The target is the NTP pyrophosphohydrolase MazG putative catalytic core domain-containing protein.

Target sequence: MNIEQHAFLKLGEECTEVAMLCSKIIQFGIDSEYEGKTNRARLIAELNDIMGCLLNLRVHTDFDFVEDREEVWKKFEKMEKFRKMSEELGFVAK

Starting minibinder sequence: DMPTEFAIYLLSEMKAFFENMRDAYAATGDDPEQIEQFEENIAILSDLLAELRNGGDPREAAQEFRERLLS

Computed backbone of the complex, before any changes:
Amino acid sequence: MNIEQHAFLKLGEECTEVAMLCSKIIQFGIDSEYEGKTNRARLIAELNDIMGCLLNLRVHTDFDFVEDREEVWKKFEKMEKFRKMSEELGFVAK
Amino acid sequence: DMPTEFAIYLLSEMKAFFENMRDAYAATGDDPEQIEQFEENIAILSDLLAELRNGGDPREAAQEFRERLLS
Repeated sequence: MNIEQHAFLKLGEECTEVAMLCSKIIQFGIDSEYEGKTNRARLIAELNDIMGCLLNLRVHTDFDFVEDREEVWKKFEKMEKFRKMSEELGFVAK
Repeated sequence: DMPTEFAIYLLSEMKAFFENMRDAYAATGDDPEQIEQFEENIAILSDLLAELRNGGDPREAAQEFRERLLS
């Protein structure tokens, strides 16, 4: 495994940890405690770890993530549309 | 129709998420109680998707979703 492959592996591992944590938050709530920490505190830590993985990619590869605010807004608008439709059908509560 | 298609899309995405989480927890050997919960949710979502694909009402599916998954 070269340095680039290792850097993407670490990012992939961290994304999986975030997804697994989201599943626990859905089931038990964000302020539920497990082994002395809330899921809220764990999520903040995992998101900082993702930022660390992005820094690792910038340092060791030619991949350099720079936030694009227009794409962020576009994704947010799509999620708002999705949420409104979910509310109208009754899948999401107010 | 659009409401039915949206409901199928939403529940399919949710089912895929729980399937991925079940598989991730199984691979790490973590928490069999969590895996059982994911399998239960997957089964419920499968039932709702089958009803929707057979012409079921998406608003009734949403009610069953709330009653069976959001207890």

All structures and changes in binding reported here were predicted, not measured.

## Variant 1: Tyr25Ala

Tyr25, in the binder's first helix, lay against target Met20 and Lys24 and hydrogen-bonded to the Met20 backbone. The binder bearing Tyr25Ala was predicted to outperform the starting design and became the parent, the basis for further edits. Alanine only grazed Met20, and binder Ala24 lost its contact there. These losses do not explain the gain; perhaps the ring had fitted awkwardly.

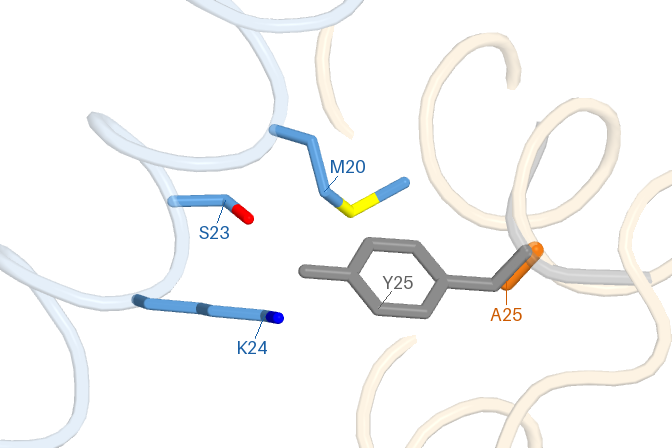
Tyr25Ala, with the old side chain in gray, the new one in orange, and target Met20, Ser23 and Lys24 in blue. Here and below, any dashes link polar atoms that lie close in one sampled model; some don't hold up in repeat predictions, and the text doesn't count them.

## Variant 2: Ala7Val+Leu10Met

Binder Ala7 and Leu10 both touched target Phe91, and Leu10 also reached Phe82. Carrying Ala7Val+Leu10Met, the binder was severely impaired in predicted binding relative to the parent. No reliable complex emerged. Crowding around Phe91 was a possible cause, but neither edit could be blamed individually.

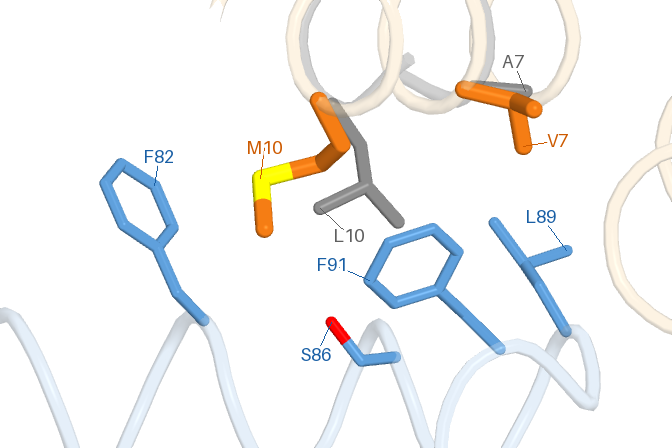
Ala7Val+Leu10Met beside target Phe82, Ser86, Leu89 and Phe91.

## Variant 3: Phe65Tyr

Phe65, in the binder's third helix, rested on target Phe91. The Phe65Tyr variant's computed binding fell short of the parent's. Tyrosine kept the contact, so the cost may have come from placing a hydroxyl in nonpolar surroundings.

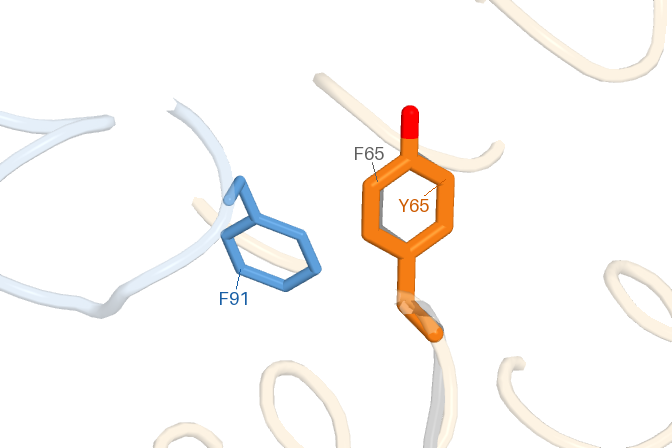
Phe65Tyr beside target Phe91.

## Variant 4: Phe6Tyr

Phe6, in the binder's first helix, sat among target Phe82, Met85, Ser86 and Leu89. Against the parent, Phe6Tyr gave stronger predicted binding, and it was carried forward.

Tyrosine preserved the packing and added hydrogen bonds to Ser86 and the Phe82 backbone, which probably repaid the cost of taking its hydroxyl out of water. Elsewhere, binder Phe17 reached target Cys22, while binder Phe38 and Asn41 engaged target Gln27.

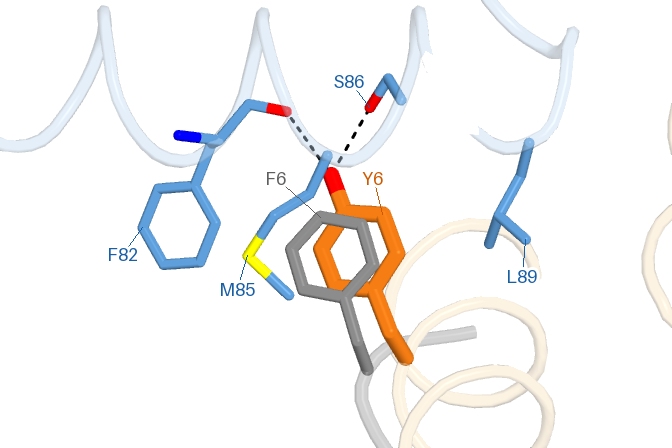
Phe6Tyr among target Phe82, Met85, Ser86 and Leu89.

## Variant 5: Met21Leu

Binder Met21, further along the first helix, touched target Ala19, Met20 and Ser23. The binder bearing Met21Leu was predicted to perform like the parent, which was retained. Leucine kept Ala19 and Met20 but not Ser23, and the recently gained contacts with target Cys22 and Gln27 disappeared. A sizeable hydrophobic side chain apparently sufficed here.

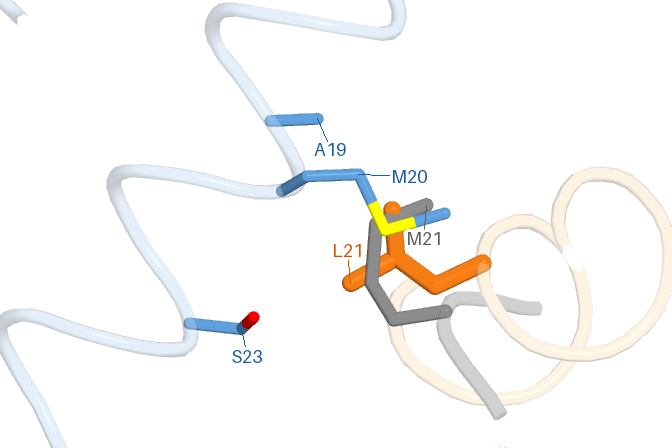
Met21Leu beside target Ala19, Met20 and Ser23.

## Variant 6: Met21Ser

The same binder methionine, lying over target Ala19, Met20 and Ser23, was next changed to serine. Carrying Met21Ser, the binder had poorer modelled binding than the parent. Serine hydrogen-bonded to Ser23, and new contacts elsewhere included a salt bridge from binder Asp30 to target Lys24. These seemingly could not replace the lost hydrophobic packing.

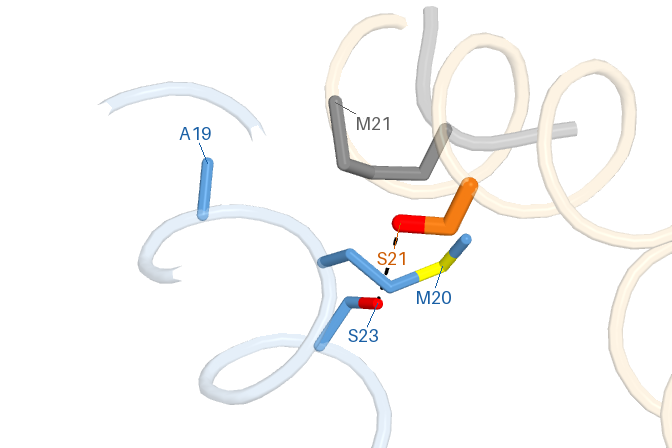
Met21Ser beside target Ala19, Met20 and Ser23.

## Variant 7: Phe17Leu

Phe17, in the binder's first helix, contacted target Ala19, Cys22 and Ser23. The Phe17Leu variant's predicted binding fell far below the parent's. Leucine kept Ala19 and Ser23 but missed Cys22, and binder Met21 shifted from target Ala19 toward Lys24. Variant 5 had lost Cys22 without penalty, so removal of the broad aromatic face was the likelier cause.

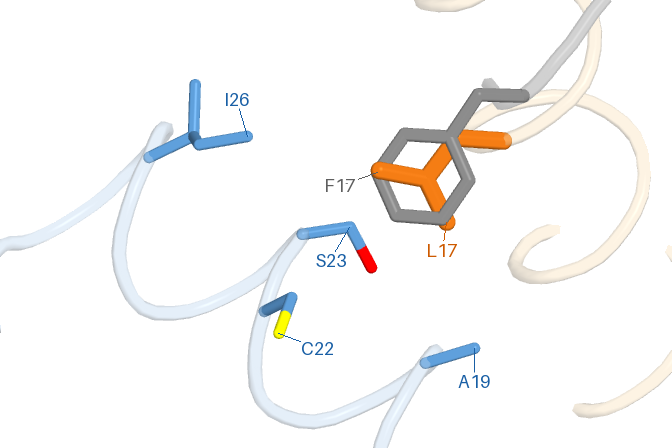
Phe17Leu near target Ala19, Cys22, Ser23 and Ile26.

## Variant 8: Tyr6Met

Binder Tyr6 nestled among target Phe82, Met85, Ser86 and Leu89, combining packing with hydrogen bonds. Compared with the parent, Tyr6Met was far weaker in computed binding. The binder could not be placed with confidence. Methionine is hydrophobic but flexible, and presumably replaced neither the rigid ring nor its hydroxyl.

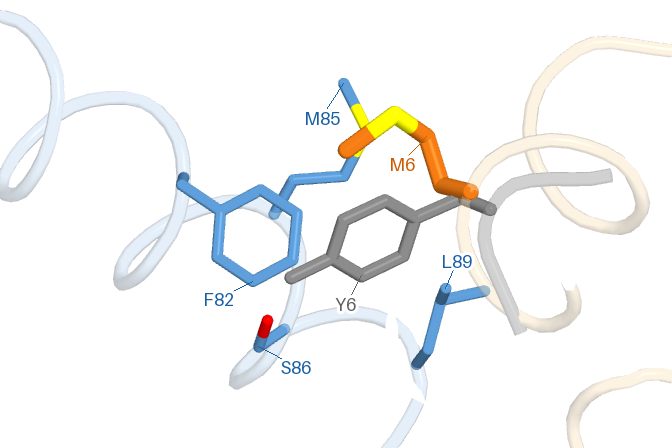
Tyr6Met with target Phe82, Met85, Ser86 and Leu89.

## Variant 9: Ala61Tyr

Ala61, in the binder's third helix, only brushed target Phe91. The binder bearing Ala61Tyr was predicted to underperform the parent. Tyrosine engaged Phe91 no better. Binder Pro3 gained contact with target Leu89, but binder Phe38 and Asn41 left target Gln27, suggesting that the added bulk altered how the binder sat.

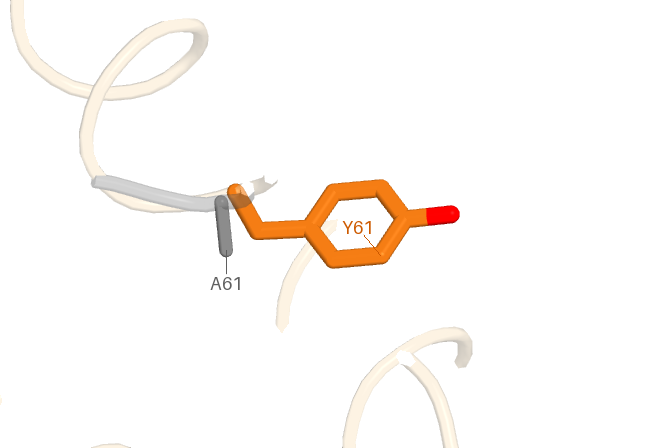
Ala61Tyr, with no target residue near enough to be drawn.

## Variant 10: Tyr9Trp+Met21Leu

Binder Tyr9 leaned on target Phe82, and binder Met21 on target Ala19, Met20 and Ser23. Carrying Tyr9Trp+Met21Leu, the binder improved on the parent in predicted binding, and both edits were kept.

Trp9 stayed on Phe82, while Leu21 and its surroundings repeated the contact changes of variant 5. Because Met21Leu alone had been neutral, the gain probably came from the larger tryptophan ring covering Phe82 more fully, although Tyr9Trp was never tried alone.

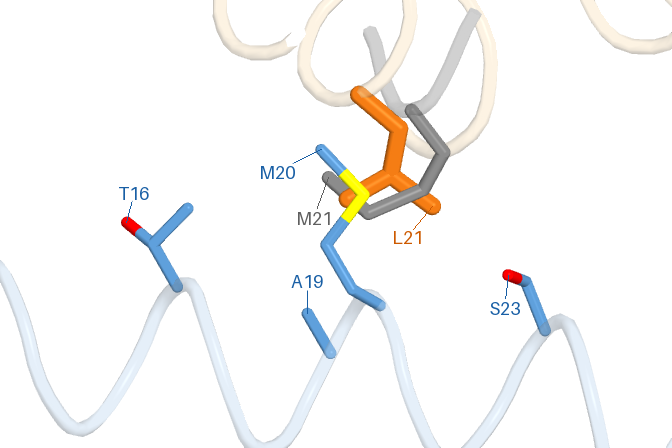
The Met21Leu edit of this pair, near target Thr16, Ala19, Met20 and Ser23.

## Variant 11: Ala61Val

Binder Ala61 still made only glancing contact with target Phe91. The Ala61Val variant's modelled binding paralleled the parent's, and alanine stayed. Valine was equally peripheral, suggesting that this position had room for a modest side chain but little to offer it.

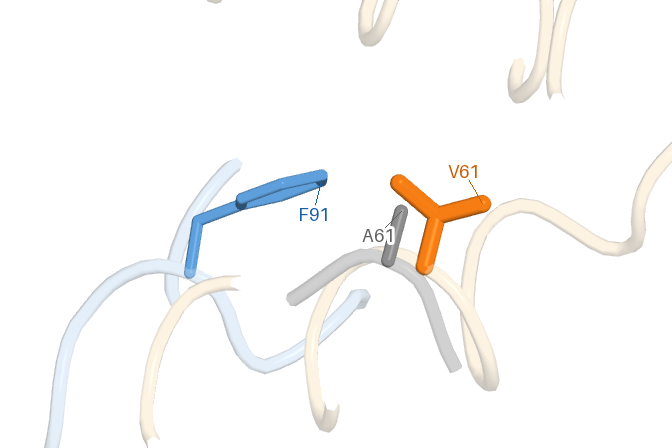
Ala61Val near target Phe91.

## Variant 12: Ala7Arg

The methyl group of binder Ala7 lay against target Phe91. Relative to the parent, Ala7Arg gave far weaker predicted binding. No dependable bound arrangement was found. A long, charged side chain probably could not fit this close nonpolar contact, in keeping with the crowding suspected in variant 2.

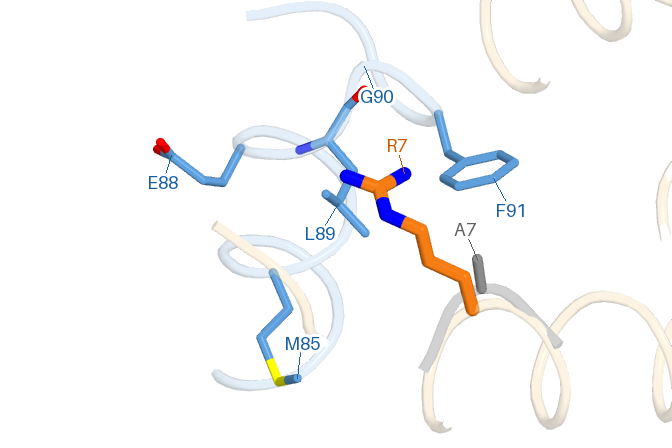
Ala7Arg laid onto the parent's pose, with target Met85, Glu88, Leu89, Gly90 and Phe91.

## Variant 13: Tyr6Thr

Binder Tyr6 hydrogen-bonded to target Ser86 and the Phe82 backbone, and also lay against both residues, Met85 and Leu89. The binder bearing Tyr6Thr was predicted to underperform the parent by a wide margin. Threonine touched only Met85 and Leu89. It too has a hydroxyl, but was apparently too short to reach the same partners.

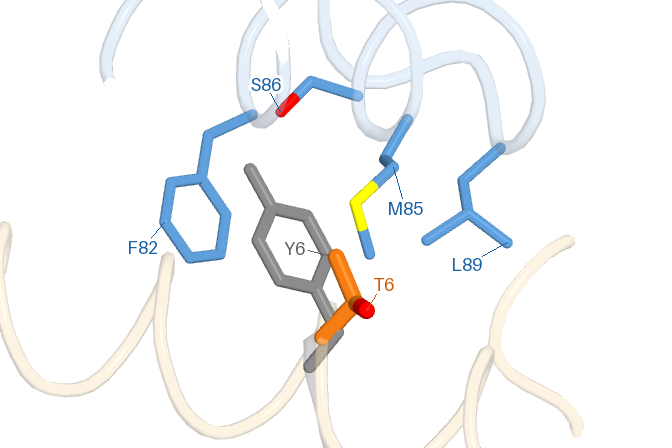
Tyr6Thr with target Phe82, Met85, Ser86 and Leu89.

## Variant 14: Leu10Val+Phe65Trp

Binder Leu10 and Phe65 met target Phe91 from different helices. Carrying Leu10Val+Phe65Trp, the binder was impaired in computed binding relative to the parent. Valine held its contact, whereas tryptophan scarcely reached Phe91. Shrinking one side chain while enlarging the other may have spoiled the fit, though their effects were not separated.

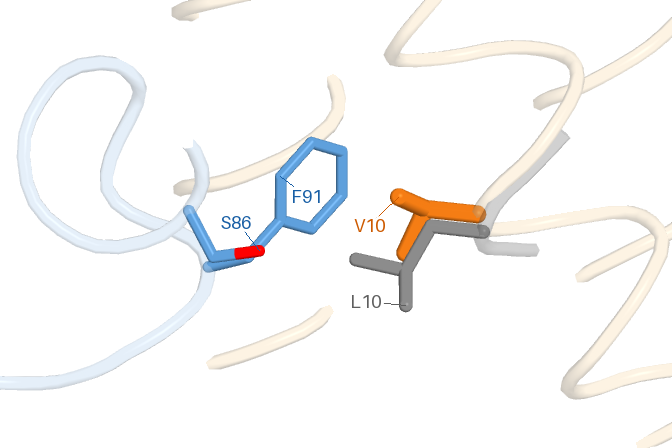
The Leu10Val edit of this pair, near target Ser86 and Phe91.

## Variant 15: Leu21Ala

Binder Leu21 covered target Ala19 and Met20. The Leu21Ala variant's predicted binding lagged far behind the parent's. Alanine reached only Met20, and binder Phe38 lost its own contact with that residue. As with serine here, polar contacts appeared elsewhere, including the salt bridge to target Lys24, but seemingly did not compensate for the missing hydrophobic bulk.

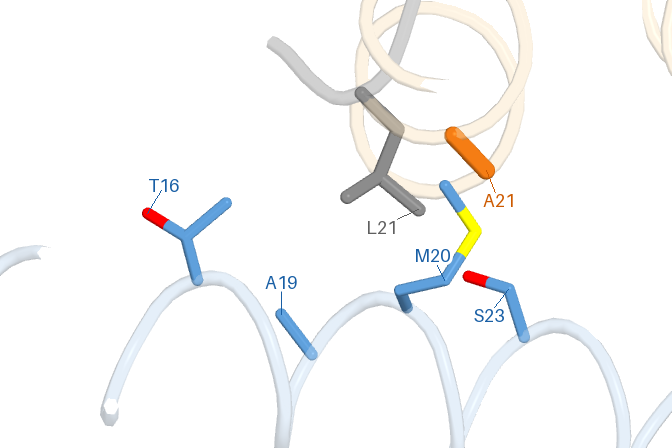
Leu21Ala near target Thr16, Ala19, Met20 and Ser23.

## Variant 16: Tyr6Gly

Binder Tyr6, bordered by target Phe82, Met85, Ser86 and Leu89, was changed to glycine. Set against the parent, Tyr6Gly was much weaker in modelled binding. Its placement on the target was uncertain. Removing the side chain probably emptied the site, and glycine may also have loosened the helix.

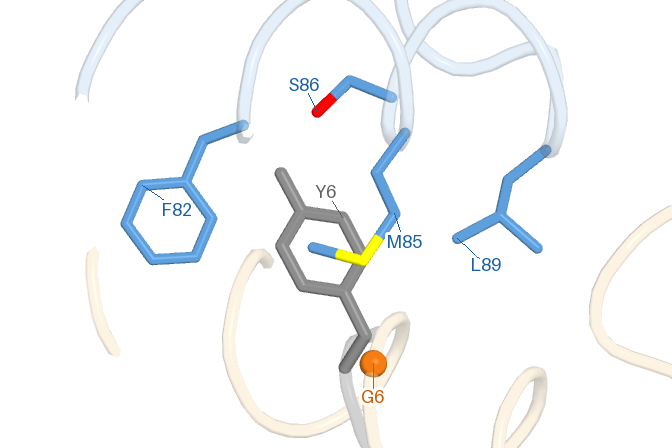
Tyr6Gly with target Phe82, Met85, Ser86 and Leu89.

## Variant 17: Phe38Ala

Phe38, in the binder's second helix, rested on target Met20 and Ser23. The binder bearing Phe38Ala was predicted to underperform the parent. Alanine made no consistent target contact, suggesting that a large side chain was needed to span the gap from this helix.

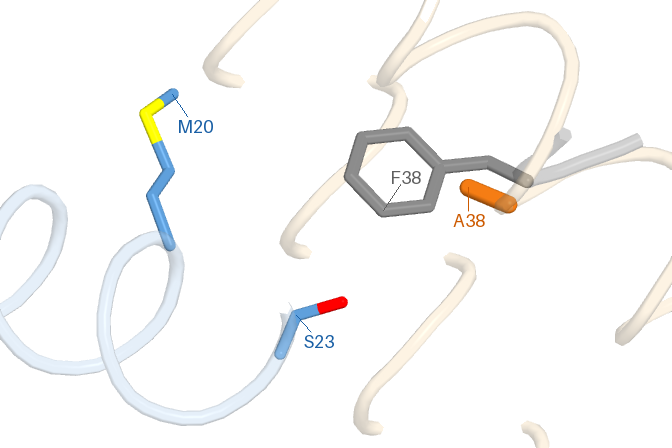
Phe38Ala near target Met20 and Ser23.

## The final design

The best design overall was variant 10, which carried Phe6Tyr+Tyr9Trp+Met21Leu+Tyr25Ala. It was predicted to bind far better than the start, with a confidently modelled interface.

Final sequence: DMPTEYAIWLLSEMKAFFENLRDAAAATGDDPEQIEQFEENIAILSDLLAELRNGGDPREAAQEFRERLLS

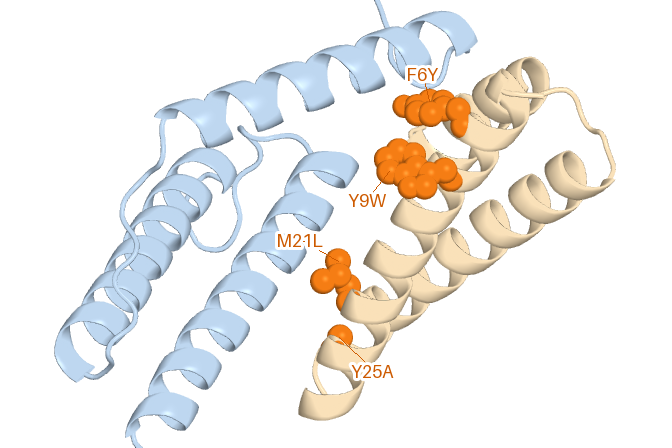
The final complex, with the target in pale blue, the binder in pale orange and the side chains that differ from the start as orange spheres.

## What this target wants

The predictions favored closely fitted, mostly hydrophobic packing on two target patches. On the patch from Phe82 to Phe91, they preferred tyrosine at binder position 6, for both its ring and its hydrogen bonds, and probably tryptophan at position 9. Target Phe91 was best served by a small Ala7, an aliphatic Leu10 and an aromatic Phe65 on the binder. On the patch from Ala19 to Ser23, they favored phenylalanine at binder positions 17 and 38, leucine or methionine at 21, and alanine over tyrosine at 25.

The predictions disfavored removing the rings at binder positions 6, 17 or 38, placing a small residue at 21, and introducing arginine at 7 or tyrosine at 61 or 65. Added polar contacts accompanied a gain where packing was preserved, but did not rescue variants that gave it up.